Student: The target is a Tir chaperone protein (CesT) family protein from unclassified Roseateles.

Target sequence: MSDYDRLIQEFCSLAGLPDAKAIGTGSPIEVDGVTCSVTPNRQRPAEALVVYVEFGGVPSGREAEIHAELLSQNYLGSPDSGVIFGYSALTQRVICMQQLTTAELTGQRLIDVLHHIASKAEEWRRTYFLKPKEDVRPALSGSLSGGARALLGSRELGSRGA

Starting binder: QELAEDGGIKYLNPEENAAKYARWMYMILQIAARNNDDDDDDEDEEAEERLARIMAALLRFMRRRAR

Co-folded model of the target and the binder:
């Protein structure tokens, strides 16, 4: 029994899923209503796996701004995390892919990773990660509300624009 | 019983979610097929590629009908 198989069995036991063999070969699950799959990474040593999480459809007419933000997320993300957003033009849906090292995971850690990414998928469905534009609101330019403080609190500041 | 859906993790039932299941499997199998087929043709992978092509054709057909 491989380390991957043991991880998936522990994950399924903790999550209450009945068919670890099917789950471990990519059969989809729902995490907080978000479609996910886990597979071993065939092009890497058996110590790697990939988590796939569906983010959802892209509204017609908004593709450019949404795709640009996802590209920015890919650009700003850590290469060590192995997180990549992708877009399927045929289905017009966004997917998030994360590569993980099997040996560094427990079943509980995998549960936590899935909930975290599913939470980001739910956020994306509501906001598409798009921010309100700061310098297009002249009525608020002098009295920056809590938004400007939140940006400073999150250490921000790349697009203080101008 | 407490069937409260507390946002847990559940198996996606393919009989009740056939279109969603097919779309999702197409998406992840398409990624796997591109990563595997550089120029070695291991016949073991051919069945998955054939499935992916069938699913893509089905999705295209369903998109035409949705119009």
């Amino acid at each position: 029994m491989s380390d991957y198989d043991r991880l998936i069995q522990e994950f399924c036991s903790l999550a209450g899923l009945p068919d670890a063999k099917a789950i471990g070969t990519g059969s989809p699950i729902e995490v907080d209503g978000v479609t996910c799959s886990v597979t071993p990474n065939r092009q890497r040593p058996a110590e790697a796996l990939v988590v796939y999480v569906e983010f959802g459809g892209v509204p017609s007419g908004r593709e450019a701004e949404i795709h640009a933000e996802l590209l920015s997320q890919n650009y700003l993300g850590s290469p060590d995390s192995g997180v990549i957003f992708g877009y399927s033009a045929l289905t017009q849906r966004v997917i998030c892919m994360q590569q993980l090292t099997t040996a560094e995971l427990t079943g509980q850690r995998l549960i936590d990773v899935l909930h975290h990414i599913a939470s980001k998928a739910e956020e994306w469905r509501r906001t598409y990660f798009l921010k309100p534009k700061e310098d297009v609101r002249p009525a608020l330019s002098g009295s920056l509300s809590g938004g400007a403080r939140a940006l400073l609190g999150s250490r921000e500041l790349g697009s203080r624009g101008a | 019983q407490e069937l409260a859906e507390d946002g847990g993790i559940k198996y996606l039932n393919p009989e009740e979610n056939a279109a969603k299941y097919a779309r999702w499997m197409y998406m992840i199998l398409q990624i796997a097929a591109r990563n595997n087929d550089d120029d070695d043709d291991d016949e073991d992978e051919e069945a998955e590629e054939r499935l992916a092509r069938i699913m893509a054709a089905l999705l295209r057909f369903m998109r035409r009908r949705a119009r």

Tutor: All structures and outcomes here are computed predictions and may not reflect real binding.

Student: The first round changes the binder's alanine 19 to leucine, isoleucine 28 to valine and asparagine 35 to arginine. In this helix, Ala19 has no lasting contact, Ile28 rests on target Tyr52, and Asn35 grazes target Gln43. Is the predicted association less stable?

Tutor: No, more stable, so this becomes the template for further edits. Leu19 remains uninvolved, Val28 keeps Tyr52, and Arg35 only brushes the target. Binder Tyr11 gains contacts with target Leu17, Pro18 and Asp19, but no single edit explains the improvement.

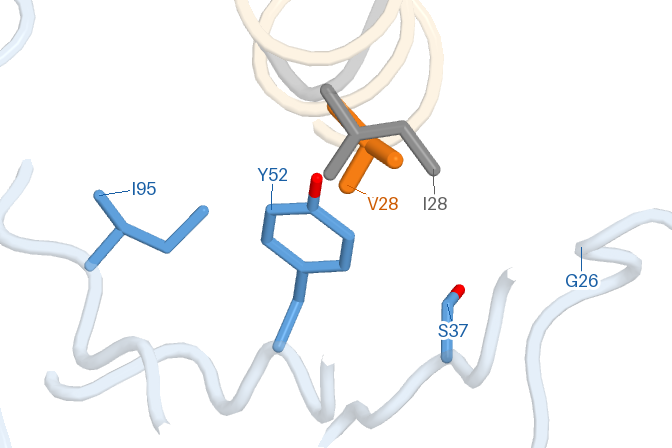
Isoleucine 28 to valine near target Tyr52 and Ile95, with the old side chain gray, the new one orange and target residues blue. These views use one predicted model apiece and draw its polar contacts as dashes; a bond that most other predictions lack is treated as absent in the text.

Student: Next come isoleucine 9 to asparagine, arginine 23 to leucine and tryptophan 24 to glutamate. Ile9, on the binder's strand, meets target Ala15, Leu17, Val31 and Ile111. Arg23 touches target Thr91 and Arg93, while Trp24 spans target Pro28, Thr35 to Ser37, Tyr52 to Glu54, and Ile95. Is modelled binding damaged?

Tutor: Yes, severely, and no reliable pose emerges. Polar groups at 9 and 24 probably suit those largely nonpolar surfaces poorly.

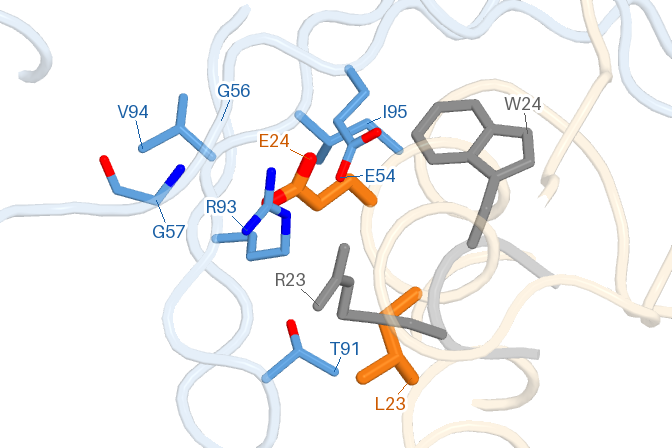
Tryptophan 24 to glutamate and arginine 23 to leucine, overlaid on the template's pose near target Glu54, Arg93 and Ile95.

Student: Take lysine 10 to arginine, tyrosine 11 to glutamine and asparagine 36 to alanine. Lys10 pairs its backbone with target Glu30, Tyr11 touches target Leu17, Pro18, Asp19 and Ile23, and Asn36 grazes target Arg42. Up, down or flat for predicted binding?

Tutor: Flat, so the template stays. Arg10 adds a salt bridge to Glu30, Gln11 keeps only Ile23, and Ala36 brushes target Gln43. The changes may offset each other or matter little.

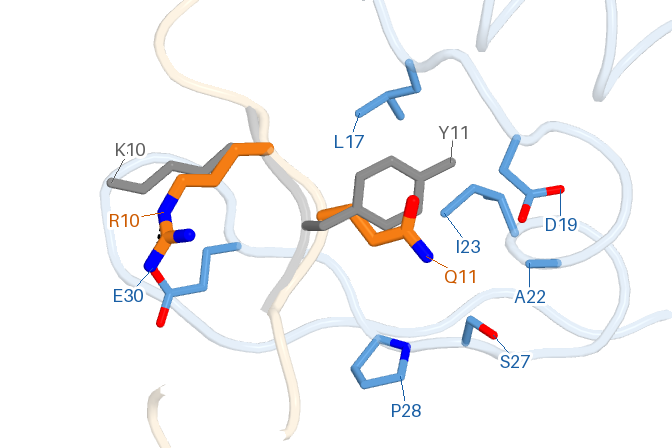
Tyrosine 11 to glutamine and lysine 10 to arginine near target Ile23 and Glu30.

Student: At the same strand positions, is lysine 10 to arginine with tyrosine 11 to methionine predicted to be the better binder?

Tutor: No, comparable. Arg10 again bridges to target Glu30, and Met11 lies against target Pro18, Asp19 and Ile23. The aromatic ring seems dispensable.

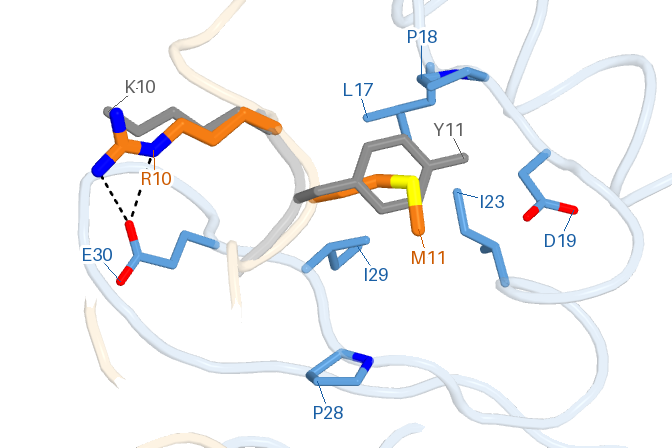
Tyrosine 11 to methionine and lysine 10 to arginine near target Pro18, Ile23 and Glu30.

Student: Now tyrosine 11 to tryptophan and lysine 20 to leucine. Lys20, in the first helix, forms a salt bridge with target Glu30. Is the computed association less stable?

Tutor: Yes, it is. Trp11 touches target Pro18 and Ile23 and hydrogen-bonds to Ser27, while Leu20 makes no lasting contact. Since position 11 tolerates other changes, I suspect the loss of Lys20, although binder Lys10 picks up a bridge to Glu30.

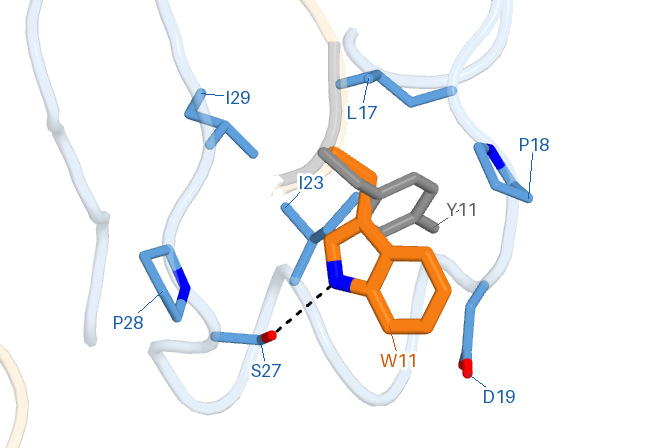
Tyrosine 11 to tryptophan near target Pro18, Ile23 and Ser27.

Student: Consider glycine 8 to lysine, lysine 10 to glutamine and tyrosine 11 to threonine. Gly8, just before the strand, bonds backbone to backbone with target Asp32. Is predicted binding harmed?

Tutor: No, it holds steady. Lys8 and Gln10 retain the backbone bonds to target Asp32 and Glu30, and Thr11 touches only target Pro18. This stretch apparently relies heavily on its backbone.

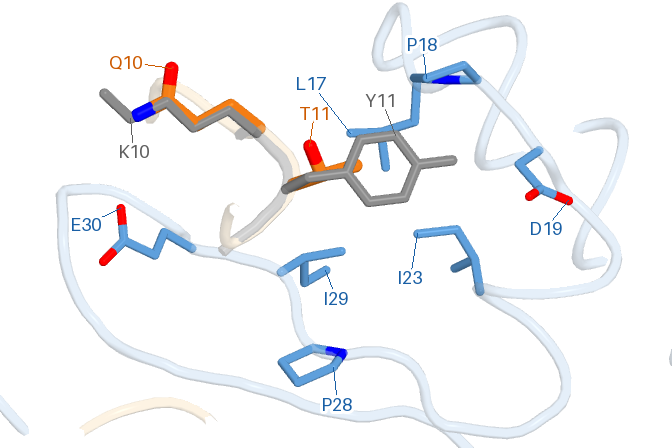
Tyrosine 11 to threonine and lysine 10 to glutamine near target Pro18 and Glu30.

Student: What about lysine 10 to histidine, arginine 23 to glutamine and valine 28 to tyrosine? The old residues meet target Glu30, Thr91 and Arg93, and Tyr52, respectively. Which way does the prediction move?

Tutor: Far down, with no trustworthy pose. A bulky ring at 28 could crowd target Tyr52, but either other edit may contribute.

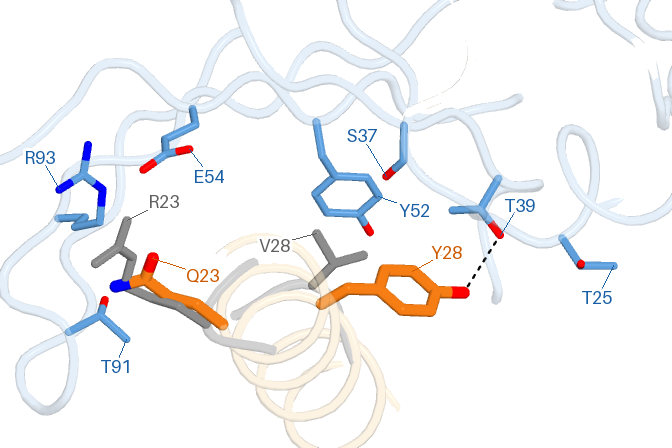
Valine 28 to tyrosine and arginine 23 to glutamine near target Tyr52, Glu54 and Arg93.

Student: Then leucine 12 to isoleucine, valine 28 to alanine and asparagine 36 to alanine. Leu12, just past the strand, lies against target Pro28 and Glu30 and bonds to Pro28's backbone. Is this predicted to bind better?

Tutor: No, much worse, and its placement is uncertain. Ala36 was tolerated earlier. Isoleucine branches next to the backbone and may fit poorly at 12, though the smaller residue at 28 could share the blame.

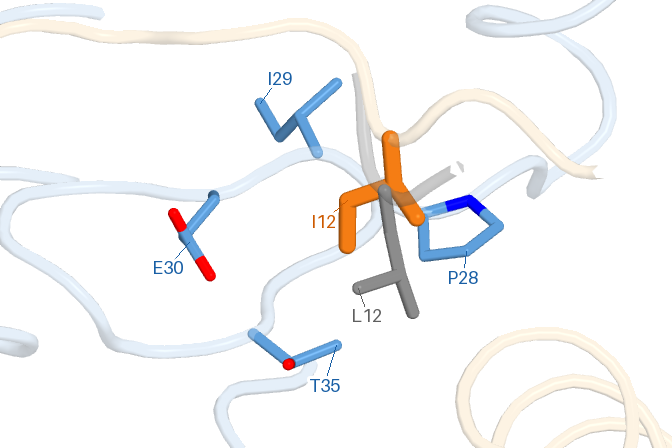
Leucine 12 to isoleucine near target Pro28, Ile29 and Glu30.

Student: Here are glycine 8 to phenylalanine, lysine 20 to leucine and tyrosine 26 to leucine. Tyr26 leans from the first helix onto target Leu90 and Thr91. Is the modelled association less stable?

Tutor: Yes, far less. Phe8 keeps its backbone bond, Leu20 trades the target Glu30 bridge for contact with Pro28, and Leu26 retains only Leu90. Lys20 is again a suspect, but the larger drop suggests the other edits matter too.

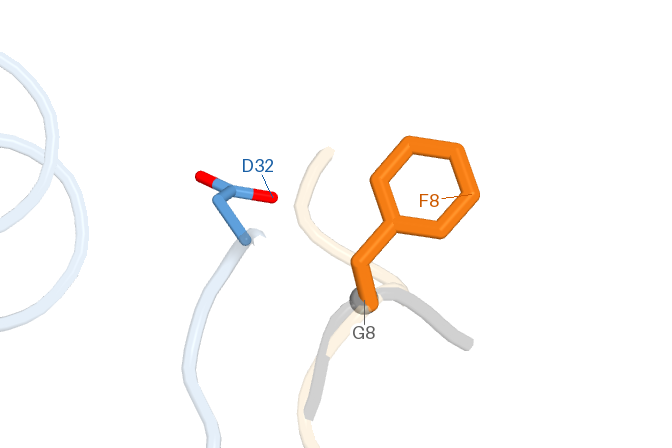
Glycine 8 to phenylalanine beside target Asp32.

Student: Assess lysine 10 to phenylalanine, tyrosine 21 to methionine and arginine 23 to lysine. Tyr21 sits on target Pro28. Does predicted binding suffer?

Tutor: It does, badly, leaving no dependable pose to explain why. Aromatic rings often pack well on proline, so losing Tyr21 may matter. Keeping a positive charge at 23 does not rescue this combination.

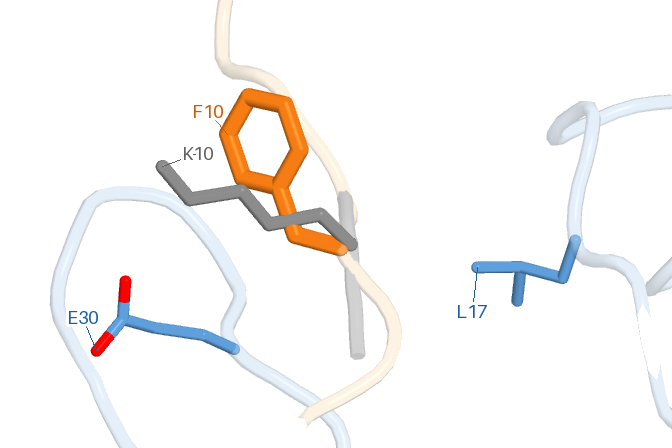
Lysine 10 to phenylalanine near target Leu17 and Glu30.

Student: Next are tryptophan 24 to leucine, alanine 32 to arginine and asparagine 36 to alanine. Trp24 has its broad footprint, including a hydrogen bond to target Ser37, while Ala32 only grazes target Tyr52. Is the prediction up, down or flat?

Tutor: Up, giving a new template. Leu24 keeps target Pro28, Thr35, Cys36 and Ser37, without that hydrogen bond. Arg32 hydrogen-bonds to target Thr39 and the Pro40 backbone, despite the like charge of nearby Arg42, which Ala36 now contacts. Binder Arg23 also bridges to target Glu54. A smaller nonpolar residue apparently suffices at 24, and Arg32's reach may help, but neither edit is isolated.

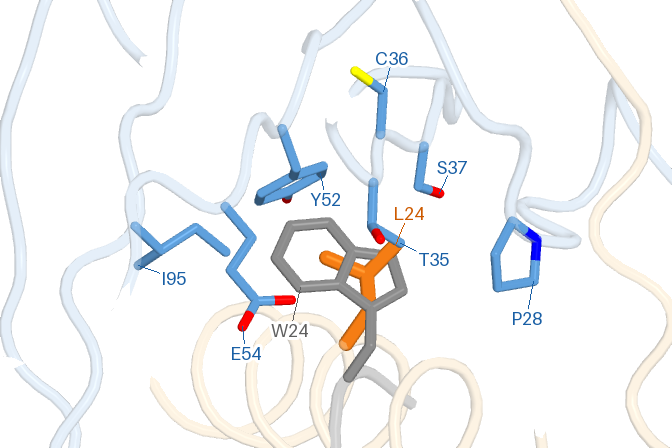
Tryptophan 24 to leucine near target Pro28, Thr35, Cys36 and Ser37.

Student: In the second helix, take aspartate 44 to glutamate and glutamate 48 to phenylalanine. Asp44 brushes target Arg42, and Glu48 forms a salt bridge with it. Is this the better predicted binder?

Tutor: No, it is on a par, so the template stands. Glu44 takes over the bridge and Phe48 lies against Arg42, while binder Arg32 loses its bond to target Thr39. One acid can perhaps substitute for the other.

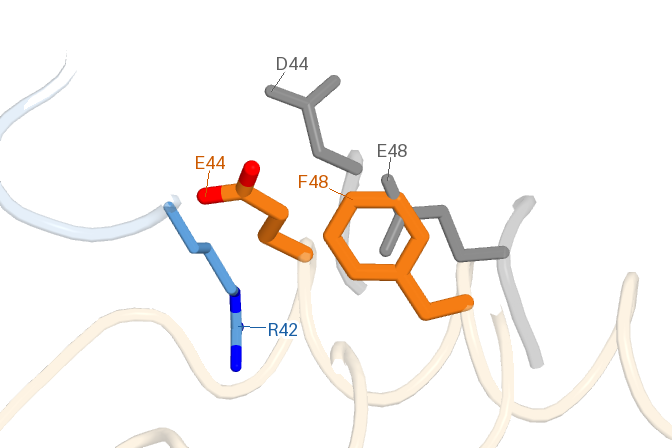
Glutamate 48 to phenylalanine and aspartate 44 to glutamate beside target Arg42.

Student: Now lysine 10 to arginine, valine 28 to alanine and aspartate 41 to serine. Asp41, in a loop, grazes target Arg42. Is the expected association less stable?

Tutor: No, about the same. Arg10 bridges to target Glu30, Ala28 still reaches target Tyr52, and Ser41 has no lasting contact. Tolerance of Ala28 points toward Ile12 in the earlier drop, though the template differs.

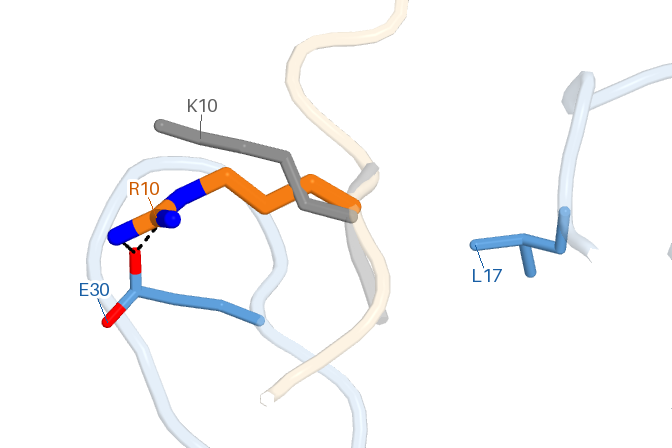
Lysine 10 to arginine near target Leu17 and Glu30.

Student: Does lysine 10 to arginine with arginine 63 to glutamate damage predicted binding? Arg63, in the second helix, hydrogen-bonds to the backbone of target Leu90.

Tutor: No, it is stable. Glu63 only brushes Leu90, and Arg10 forms its usual bridge. Arg63's bond seems expendable in this pairing.

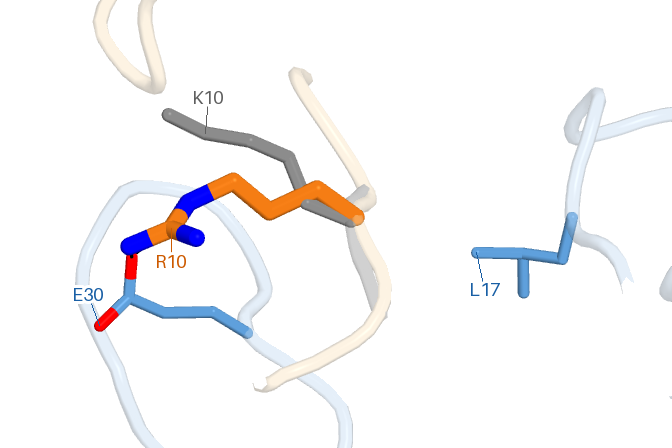
Lysine 10 to arginine with target Glu30 and Leu17.

Student: Consider lysine 20 to tyrosine, tyrosine 21 to aspartate and arginine 23 to threonine. The old residues engage target Glu30, Pro28 and Glu54, respectively. Where does predicted binding go?

Tutor: Steeply down, without a credible pose. Removing positive charges and adding a negative one near those glutamates is plausibly costly, as is losing the ring on Pro28.

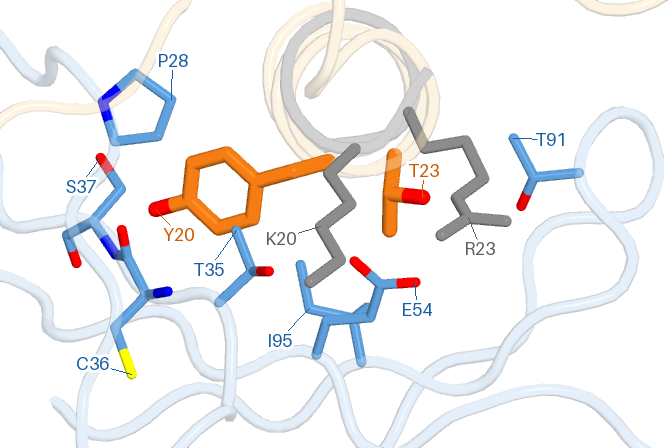
Lysine 20 to tyrosine and arginine 23 to threonine, overlaid on the template's pose near target Pro28, Glu54 and Thr91.

Student: Then arginine 23 to leucine, methionine 25 to isoleucine and arginine 32 to tryptophan. Met25 touches target Pro28, while the arginines bond to target Glu54, Thr39 and Pro40. Is this predicted better?

Tutor: No, far worse. Leu23 keeps target Thr91 and Arg93 but loses Glu54, Ile25 keeps Pro28, and Trp32 lies on target Thr39 and Arg42. Binder Glu48 also loses its Arg42 bridge. Packing probably fails to replace these polar links.

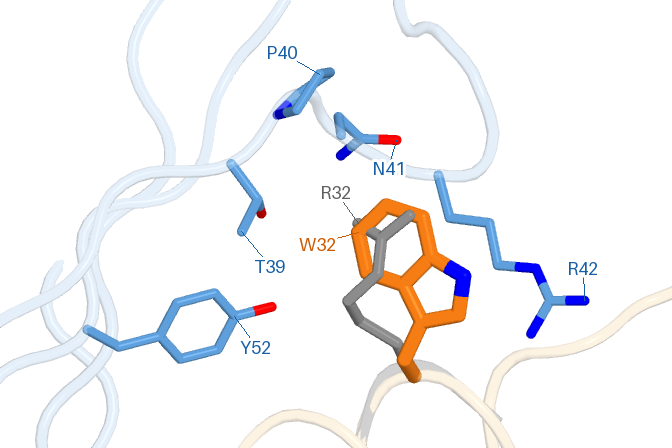
Arginine 32 to tryptophan near target Thr39, Pro40 and Arg42.

Student: Take aspartate 6 to isoleucine, in the opening loop, and leucine 58 to tyrosine, in the second helix. Neither old residue has a lasting target contact. Is the predicted association less stable?

Tutor: No, more stable, and both edits are kept. Neither new residue holds the target, although binder Leu59 now meets target Leu90. The contacts leave the gain largely unexplained.

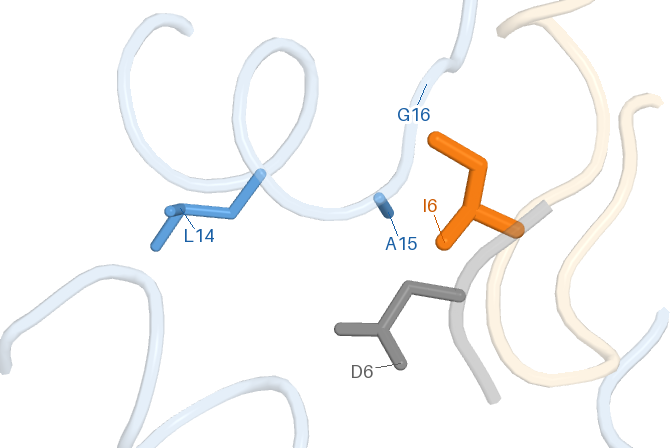
Aspartate 6 to isoleucine near target Leu14, Ala15 and Gly16.

Student: Which design is best overall?

Tutor: That last one, predicted to be far better than the start. It carries Ile6, Leu19, Leu24, Val28, Arg32, Arg35, Ala36 and Tyr58.

Final binder: QELAEIGGIKYLNPEENALKYARLMYMVLQIRARRADDDDDDEDEEAEERLARIMAAYLRFMRRRAR

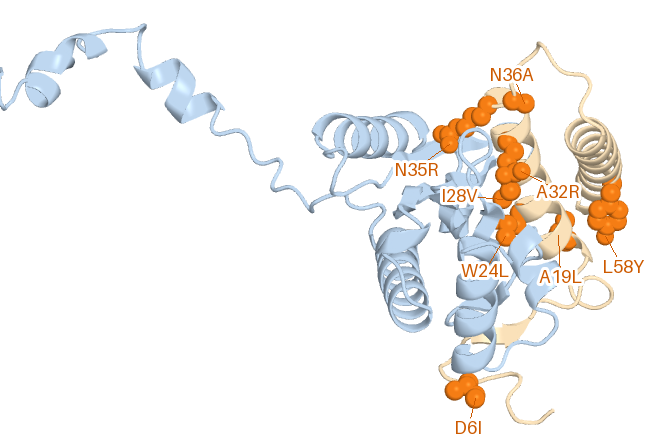
The final complex, with the target pale blue, the binder pale orange and side chains differing from the start as orange spheres.

Student: What does this target want from a binder?

Tutor: The predictions favor a short strand and its flanking residues pairing with the backbone of target Pro28, Glu30 and Asp32. Nonpolar Ile9 fills the patch around target Leu17, Val31 and Ile111, with Leu12 against Pro28 and Ile29. Positions 10 and 11 accept several side chains, and arginine at 10 brings no clear gain.

In the first helix, they favor Tyr21, Leu24 and Met25 around target Pro28, a modest nonpolar residue at 28 on Tyr52, and Met27 and Ile31 on Ile95. Lys20 and Arg23 supply positive charge for target Glu30 and Glu54, and Arg32 bonds to Thr39 and Pro40. The second helix offers an acid to target Arg42 and packing on Leu90.

They argue against replacing Lys20, Tyr21 or Arg23, polar residues at 9 or 24, isoleucine at 12, and large rings at 28 or 32. All those edits come in combinations, so each warning remains an inference.